Biochemist: Our target is LptC from Chromatiales, a periplasmic protein of the machinery that carries lipopolysaccharide to the outer membrane. The binder covers a face made of exposed strand and neighbouring loops, rich in arginine, with histidine, a tyrosine and some greasy side chains among the charges. These are the two chains.

Target, LptC: MRIWLLSMLMVLLGITWWFSRPEVISTTKPTAGQEPIQDHFVSGLKLRQFDTGGNLSHVLQAQQTRHYLKSGITLLQQPNYVLYTNQQPVWRIDAEKGELAQDQSLLQLLGKTIIHREGDENHPPLHILSSYRNIRPEEEYAETAAPVTVTSDQNWIESVGMQAWLKSPGRIRFLAQTRAHYVAQ
Starting binder, 92 residues: EKFKFKFNKGGARVRLEDDKESLDFELVNDSKDEDITPELDLFLDDPAFELIVKEYKRDDDDDDDKKPLFQLRITFSNKGFKLSIEEFQDDE

A model of the two together, with the target as the first chain:
């Protein structure tokens, strides 16, 4: 049942050996006599997922992770989630904290969260800010009921609540109290 | 006086100021007009993003061929924005 998780950890260790230059977050920090929770610590998490054509589709990284055996939940510090389309990173999602469900079907991002969409020749980059969002990776879907601000250069859209379908080409639905401002160049 | 374009229908308010070449859009979830159902989507398509605002009359149960009362389309790219408004009428 959990062999899949163990295999991912072993792959992660192999991958991080190559790029793990900086301060790998050490688990030697103080266990100050506190009552231990049964945790499995991975100081650097990097999960890669590939589509059916063998192309990289998702990368989840975190500076520090803690896996709790009772709940099966994995807590993430400073998670970074990248979605690829045609081998290009299109969406980057950063948050202060995250919770990954045991089956990885739900990633809850907590604290200040920022979604960044890469710009290109015709499109300016976008930034989407909110205080929380739920992500369903297999569906490439994100949502929040919190206030959201979308910015691009001097342009902005504000709303309360948002649903986003991130699968290319992408669509964002704004749920309530939406205001926008566009400036011509 | 400077050119100003204002559009105010249903819960949507659009204001275009010529001197700044800017567009302010506000979709107020205005419950005063409960016969209007707003829908606002940002499409991240090529070659430009499209913000599409539609407002529908309260549907009666048939939702297969309904048209919005109006459709506001703002296309947005590195080259600027374009605004178009299409009103659909059924009798007038």
């Amino acid at each position: 049942m959990r062999i899949w998780l163990l295999s991912m950890l072993m792959v992660l260790l192999g991958i991080t050996w190559w790029f793990s230059r900086p301060e790998v977050i050490s688990t030697t920090k103080p266990t100050a006599g506190q009552e231990p929770i049964q945790d499995h610590f991975v100081s650097g998490l990097k999960l890669r997922q590939f589509d059916t054509g063998g192309n990289l589709s998702h990368v989840l990284q975190a500076q520090q992770t803690r896996h709790y055996l009772k709940s099966g939940i994995t807590l993430l510090q400073q998670p970074n989630y990248v979605l690829y389309t045609n081998q290009q990173p299109v969406w980057r999602i950063d948050a202060e904290k995250g919770e990954l469900a045991q089956d990885q079907s739900l990633l809850q991002l907590l604290g200040k969260t920022i979604i960044h969409r890469e710009g290109d020749e015709n499109h300016p980059p976008l930034h989407i800010l909110s205080s929380y969002r739920n992500i369903r990776p297999e569906e490439e879907y994100a949502e929040t009921a919190a206030p959201v601000t979308v910015t691009s250069d001097q342009n902005w859209i504000e709303s309360v609540g948002m649903q986003a379908w991130l699968k290319s080409p992408g669509r964002i639905r704004f749920l309530a109290q939406t205001r926008a401002h566009y400036v011509a160049q | 006086e400077k050119f100003k374009f204002k559009f105010n229908k249903g819960g949507a308010r659009v204001r275009l100021e010529d001197d700044k070449e800017s567009l302010d859009f506000e979709l107020v979830n205005d419950s005063k007009d409960e016969d209007i159902t707003p829908e606002l989507d940002l499409f991240l398509d090529d070659p430009a993003f499209e913000l599409i605002v539609k407002e529908y009359k309260r549907d009666d149960d048939d939702d297969d061929d309904k048209k919005p009362l109006f459709q506001l389309r703002i296309t947005f790219s590195n080259k600027g924005f374009k605004l178009s408004i299409e009103e659909f009428q059924d009798d007038e």

How does the starting binder sit on that face?

Structural biologist: Two of its strands line up with target strands. Binder residues 21 to 27 pair backbone to backbone with the target's T178 to A184, and residues 40 to 44 do the same with G170 to F174. Around that pairing, the binder's E39 and D41 form salt bridges with the target's R171 and R173, L42 rests on I172 and F174, and L44 reaches W91 and R117. F49 and F81 cover the two ends, near H123 and Y182. Every structure here is a model, and every effect we discuss is computed from a predicted complex, not measured at the bench.

Biochemist: Start with F49→Q. F49 is in a loop, against the target's R117, H123, P124 and L126. What does glutamine do there?

Structural biologist: It is expected to hurt, so the incumbent stays. Q49 leaves R117, H123 and L126 and only grazes P124 and Y182. The binder's D45 gains a salt bridge with R117, but that doesn't make up the difference. The likely reason is the lost contact with H123 and its neighbours.

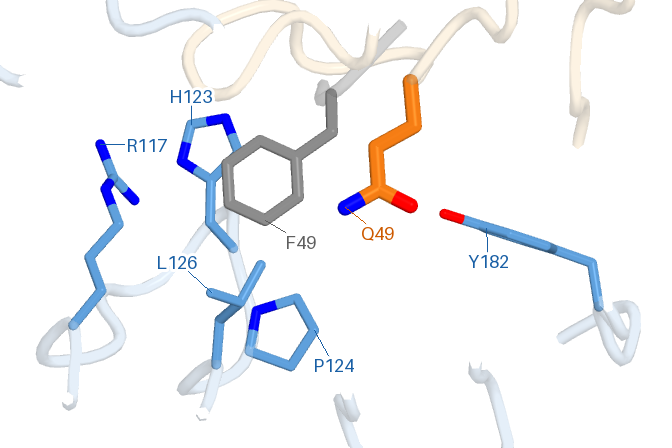
F49→Q, with the old side chain in gray, the new one in orange and the target's R117, H123, P124, L126 and Y182 in blue. In every panel, a dashed line is a polar contact in that particular model; some don't hold up in repeat predictions, and the text doesn't count them.

Biochemist: Next, F5→I. F5 is on the first strand, away from the target. Does it matter?

Structural biologist: Computed binding goes down, and the incumbent is kept. F5 has no lasting contact with the target, and the model can't place the mutant with confidence, so the interface doesn't explain the loss. One possibility is that the aromatic ring supports the binder's own fold.

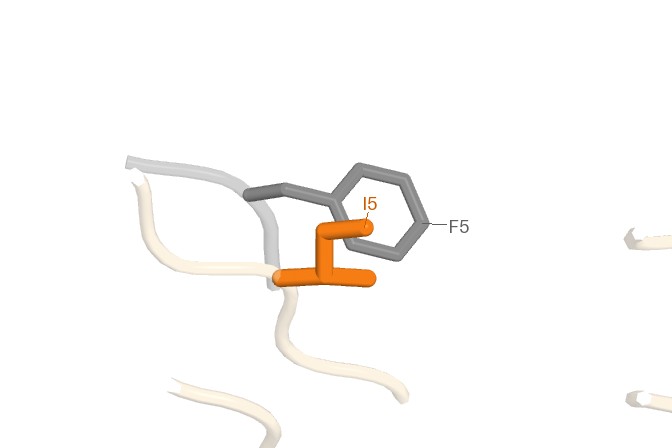
F5→I, the mutant laid onto the earlier design's pose, with no target residue close enough to draw.

Biochemist: F81→M, then. F81 is on the last strand, touching the target's Y182, V183 and A184.

Structural biologist: That mutant is predicted to be worse and is dropped. M81 keeps Y182 but loses V183 and A184. Elsewhere, the binder's L23 loses Y182 and F49 loses R117. Methionine has no aromatic ring, and it seems to cover this end of the site less well.

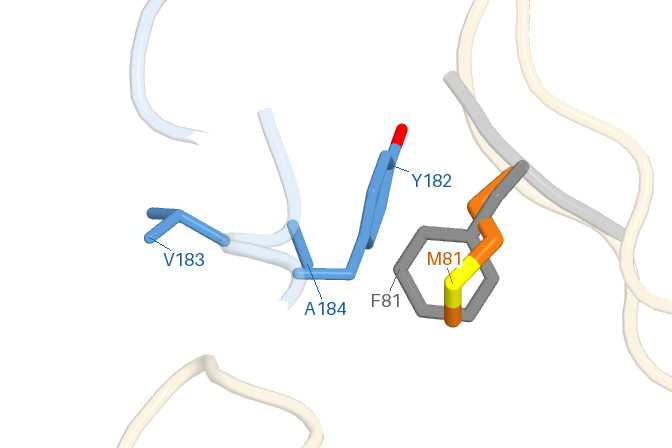
F81→M beside the target's Y182, V183 and A184.

Biochemist: What about L44→F? L44 sits in the loop after the fourth strand, among the target's W91, R117, G170 and I172, and its backbone pairs with G170.

Structural biologist: Computed binding falls, although the larger side chain touches more of the target. F44 adds L126 and R171 to its contacts, but the backbone pairing with G170 gives way to a backbone hydrogen bond to R117. The extra bulk probably disturbs how the loop backbone is held. L44 remains in the incumbent.

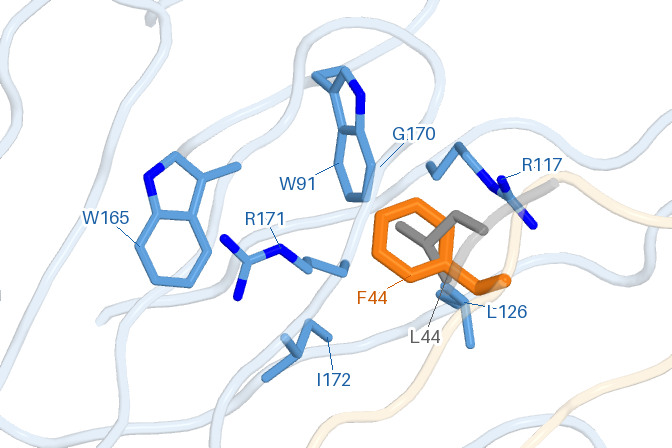
L44→F among the target's W91, R117, L126, W165, G170, R171 and I172.

Biochemist: L27→F is also a leucine-to-phenylalanine change, this time on the third strand. L27 pairs with the target's T178 through its backbone only.

Structural biologist: This one is expected to help, and F27 is carried forward. The backbone pairing survives, and the side chain now lies against T178 as well. D46 also gains a hydrogen bond to the target's H123, while F49 loses L126 and L51 loses Y182. The larger side chain likely covers a spot that leucine left open.

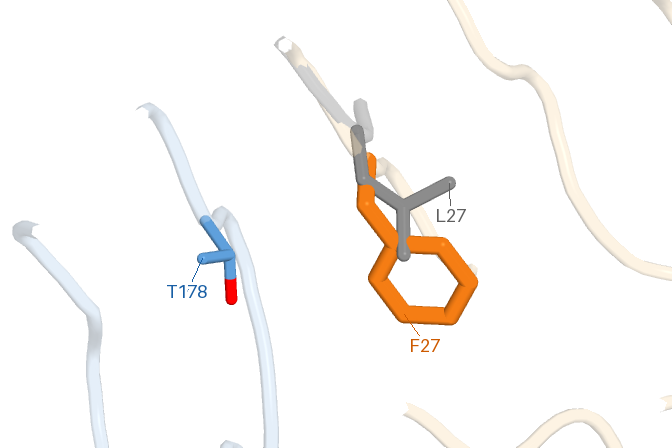
L27→F beside the target's T178.

Biochemist: Now D45→V, in the loop where D45 rests on the target's P169.

Structural biologist: The prediction gets worse, so D45 stays. V45 gives up P169 and makes a backbone hydrogen bond to H123, while L44 picks up L126 and F49 picks up P124. Those gains don't rescue it. Valine removes a negative charge close to the target's R117 and H123, which may be the cost.

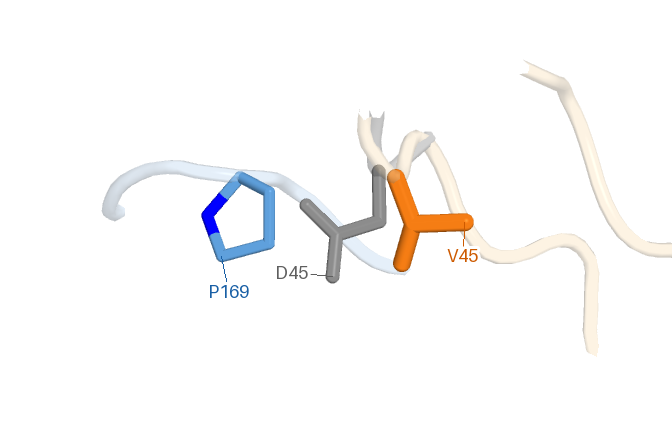
D45→V beside the target's P169.

Biochemist: And F43→I? F43 is on the fourth strand, against the target's R171.

Structural biologist: It is expected to hurt, and the incumbent is unchanged. I43 still touches R171, so the contact changes in kind, not in partner. An aromatic ring can lie against an arginine in a way isoleucine cannot, and that is the plausible difference.

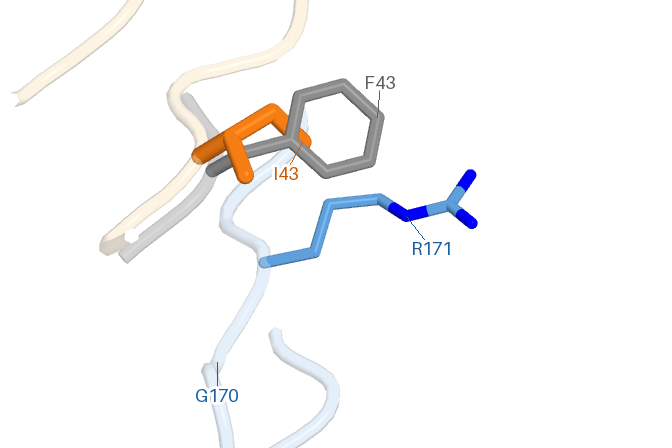
F43→I beside the target's G170 and R171.

Biochemist: The next mutant has two changes, F49→P and G80→K. In the incumbent, F49 now touches only the target's H123, and G80, on the last strand, comes just within reach of Y182.

Structural biologist: Computed binding goes up, and both changes are carried forward. P49 keeps H123, unlike the glutamine tried there earlier, and K80 is no closer to Y182 than the glycine was. Nearby, the binder's K79 now pairs with Q185 through its backbone and L44 gains a backbone hydrogen bond to H123, while D46 loses H123. The new pairing at Q185 may contribute, but the two changes came together, so neither can take the credit.

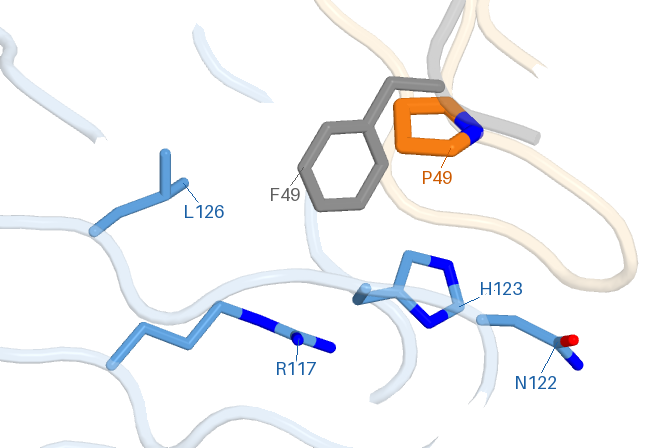
F49→P beside the target's R117, N122, H123 and L126.

Biochemist: Another pair: L23→F with A48→T. L23 pairs with the target's Y182 through its backbone, and A48 is a loop residue at the fringe of H123.

Structural biologist: The pair is predicted to be worse, and neither change is kept. F23 holds the pairing and adds side-chain contact with Y182, while T48 loses its slight touch on H123. The losses lie elsewhere: D45 and P49 let go of H123, and K79 no longer pairs with Q185. Those lost contacts probably outweigh the gain at Y182, though we can't say which change is to blame.

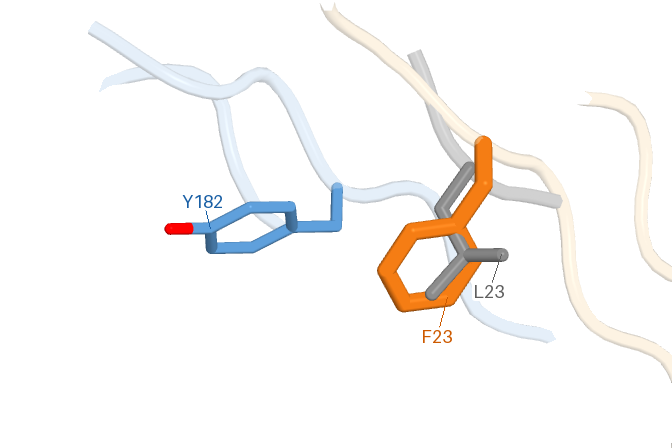
L23→F beside the target's Y182.

Biochemist: E39→W, on the fourth strand. E39 forms a salt bridge with the target's R173.

Structural biologist: Computed binding drops sharply, and E39 stays. W39 still lies against R173, but the salt bridge is gone. F27 also loses T178, and P49 loses H123. Trading a negative charge for a neutral ring opposite an arginine is the likely cause.

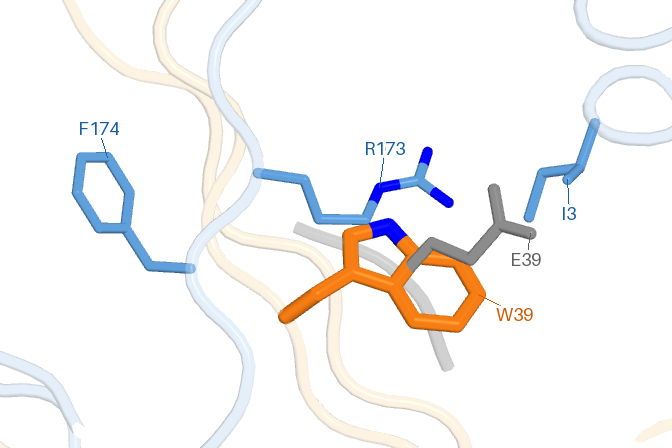
E39→W beside the target's I3, R173 and F174.

Biochemist: K6→D is on the first strand, where K6 has no lasting contact with the target.

Structural biologist: It is expected to help, and D6 joins the incumbent. D6 doesn't touch the target either, so the contacts don't explain the gain. A negative charge in place of a positive one might suit an arginine-rich face from a distance, but that is only a guess.

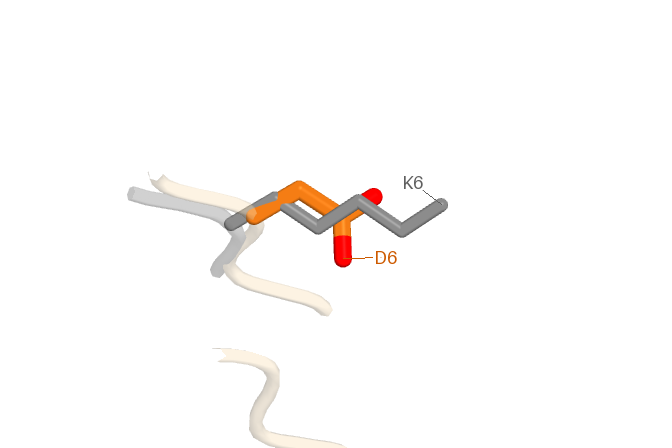
K6→D, with no target residue close enough to draw.

Biochemist: E1→L, at the very start of the chain, is also clear of the target.

Structural biologist: That mutant comes out worse, and E1 is retained. Neither side chain meets the target, and the one new contact, a backbone hydrogen bond from K80 to Y182, would not suggest a loss. Again the contacts give no explanation, though losing a negative charge would fit the same guess.

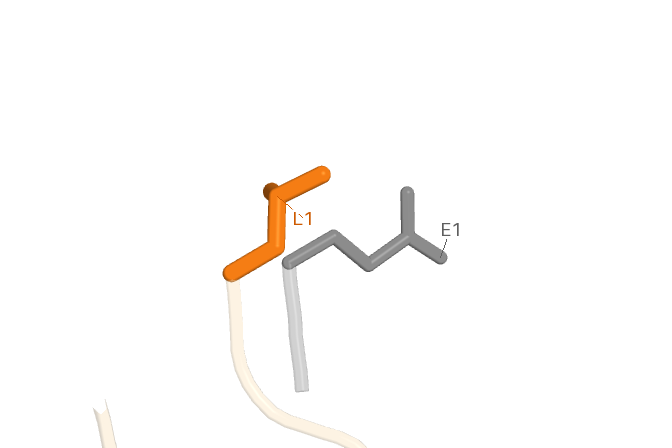
E1→L, with no target residue close enough to draw.

Biochemist: Now L44→F again, together with P47→D. In the incumbent, L44 touches the target's W91, R117, L126 and G170 and has backbone hydrogen bonds to G170 and H123. P47 only skims N122.

Structural biologist: Computed binding goes down, and both changes are dropped. F44 keeps the G170 pairing this time, but loses W91 and the backbone hydrogen bond to H123. D47 skims N122 just as the proline did, and D45 loses P169. L44→F also lost on its own, so the bulk at 44 is a fair suspect. P47→D was never tried alone.

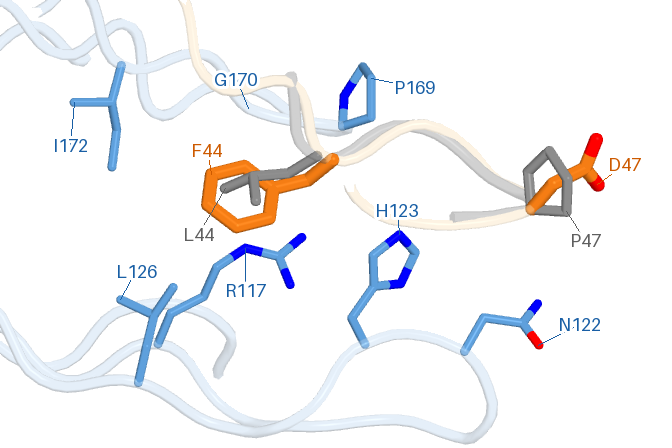
L44→F and P47→D beside the target's R117, N122, H123, L126, P169, G170 and I172.

Biochemist: F5→I returns too, paired with F81→P. F81 now touches the target's Y182 and A184.

Structural biologist: The pair is expected to hurt, so both phenylalanines stay. P81 keeps Y182 but loses A184, and K79 loses its contacts with Q185. I5 is as far from the target as F5 was. Proline fits poorly within a strand, which may matter here, but F5→I also lost alone, so the blame can't be divided.

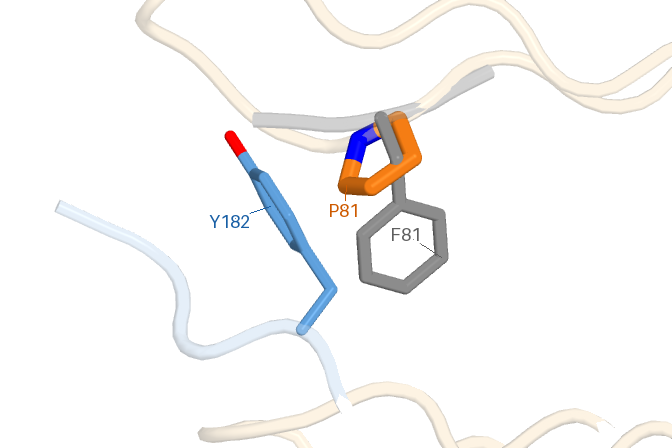
F81→P beside the target's Y182, with the old binder laid onto the new pose.

Biochemist: L42→Y goes to the middle of the fourth strand, where L42 pairs with the target's I172 and rests on I172 and F174.

Structural biologist: The predicted loss is large, and L42 is kept. Y42 holds every one of those contacts and adds I157. The damage shows next door, where L44 loses its backbone hydrogen bond to H123 and its contact with L126, and P49 loses H123. The larger, more polar tyrosine probably upsets a snug, greasy fit.

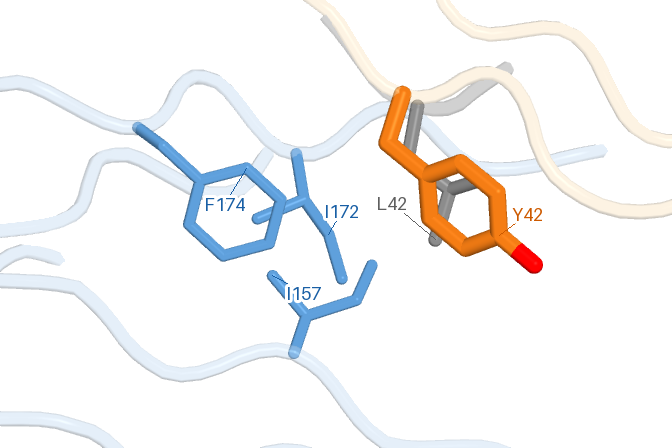
L42→Y beside the target's I157, I172 and F174.

Biochemist: Last, K79→R. K79 pairs with the target's Q185 through its backbone and rests against it.

Structural biologist: Computed binding goes down, and K79 stays. R79 makes the same contacts and carries the same charge, so nothing in the interface accounts for the loss.

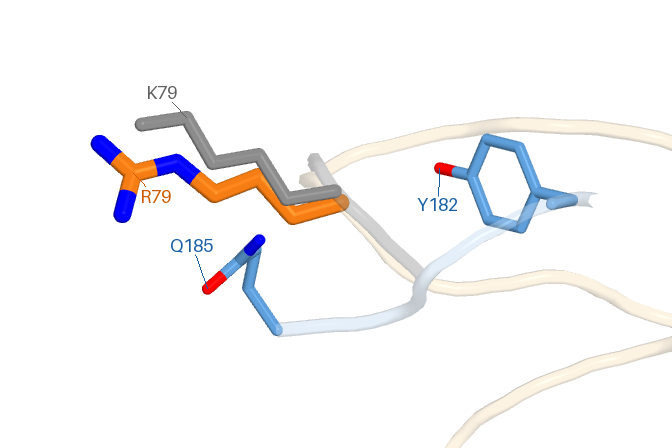
K79→R beside the target's Y182 and Q185.

Biochemist: So which design stands at the end?

Structural biologist: The one carrying K6→D, L27→F, F49→P and G80→K. It is predicted to be far better than the starting binder, though whether it really binds is unknown.

Final binder: EKFKFDFNKGGARVRLEDDKESLDFEFVNDSKDEDITPELDLFLDDPAPELIVKEYKRDDDDDDDKKPLFQLRITFSNKKFKLSIEEFQDDE

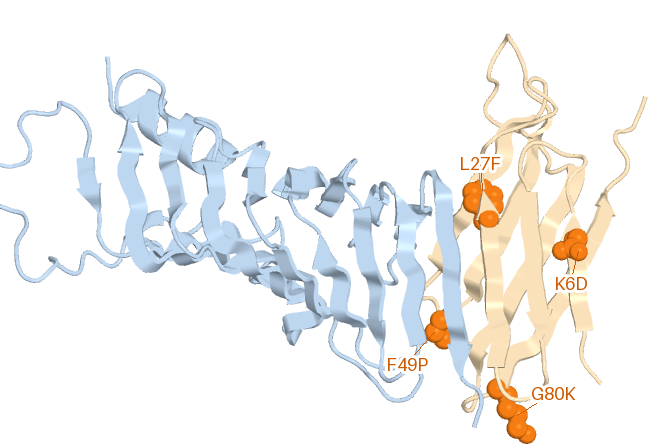
The whole final complex, with the target in pale blue, the binder in pale orange and the side chains that differ from the start as orange spheres.

Biochemist: What does this target want from a binder?

Structural biologist: The predictions favor two strands paired with the target's backbone, with side chains matched to what lies opposite. Facing R171 and R173, they favor acids: E39 is costly to replace with tryptophan, and D41, though never varied, bridges both arginines. Between those two charges and the loop, they favor leucine at 42 and 44, since the larger aromatics tried there lose. Aromatic residues do better at 27, beside T178, at 43, against R171, and apparently at 81, near Y182.

Biochemist: And the loops and outer positions?

Structural biologist: Aspartate is favored at 45, near R117 and H123. At 49, what seems to matter is keeping H123: proline does and glutamine doesn't, though proline arrived together with K80. Lysine is preferred at 79, and F5, D6 and E1 are favored without touching the target, for reasons the contacts don't show. What to avoid is giving up a negative charge opposite the arginines, or adding bulk where leucine already fits. More contact isn't a safe guide either: F44 and Y42 both touch new target residues, and both are predicted to be worse.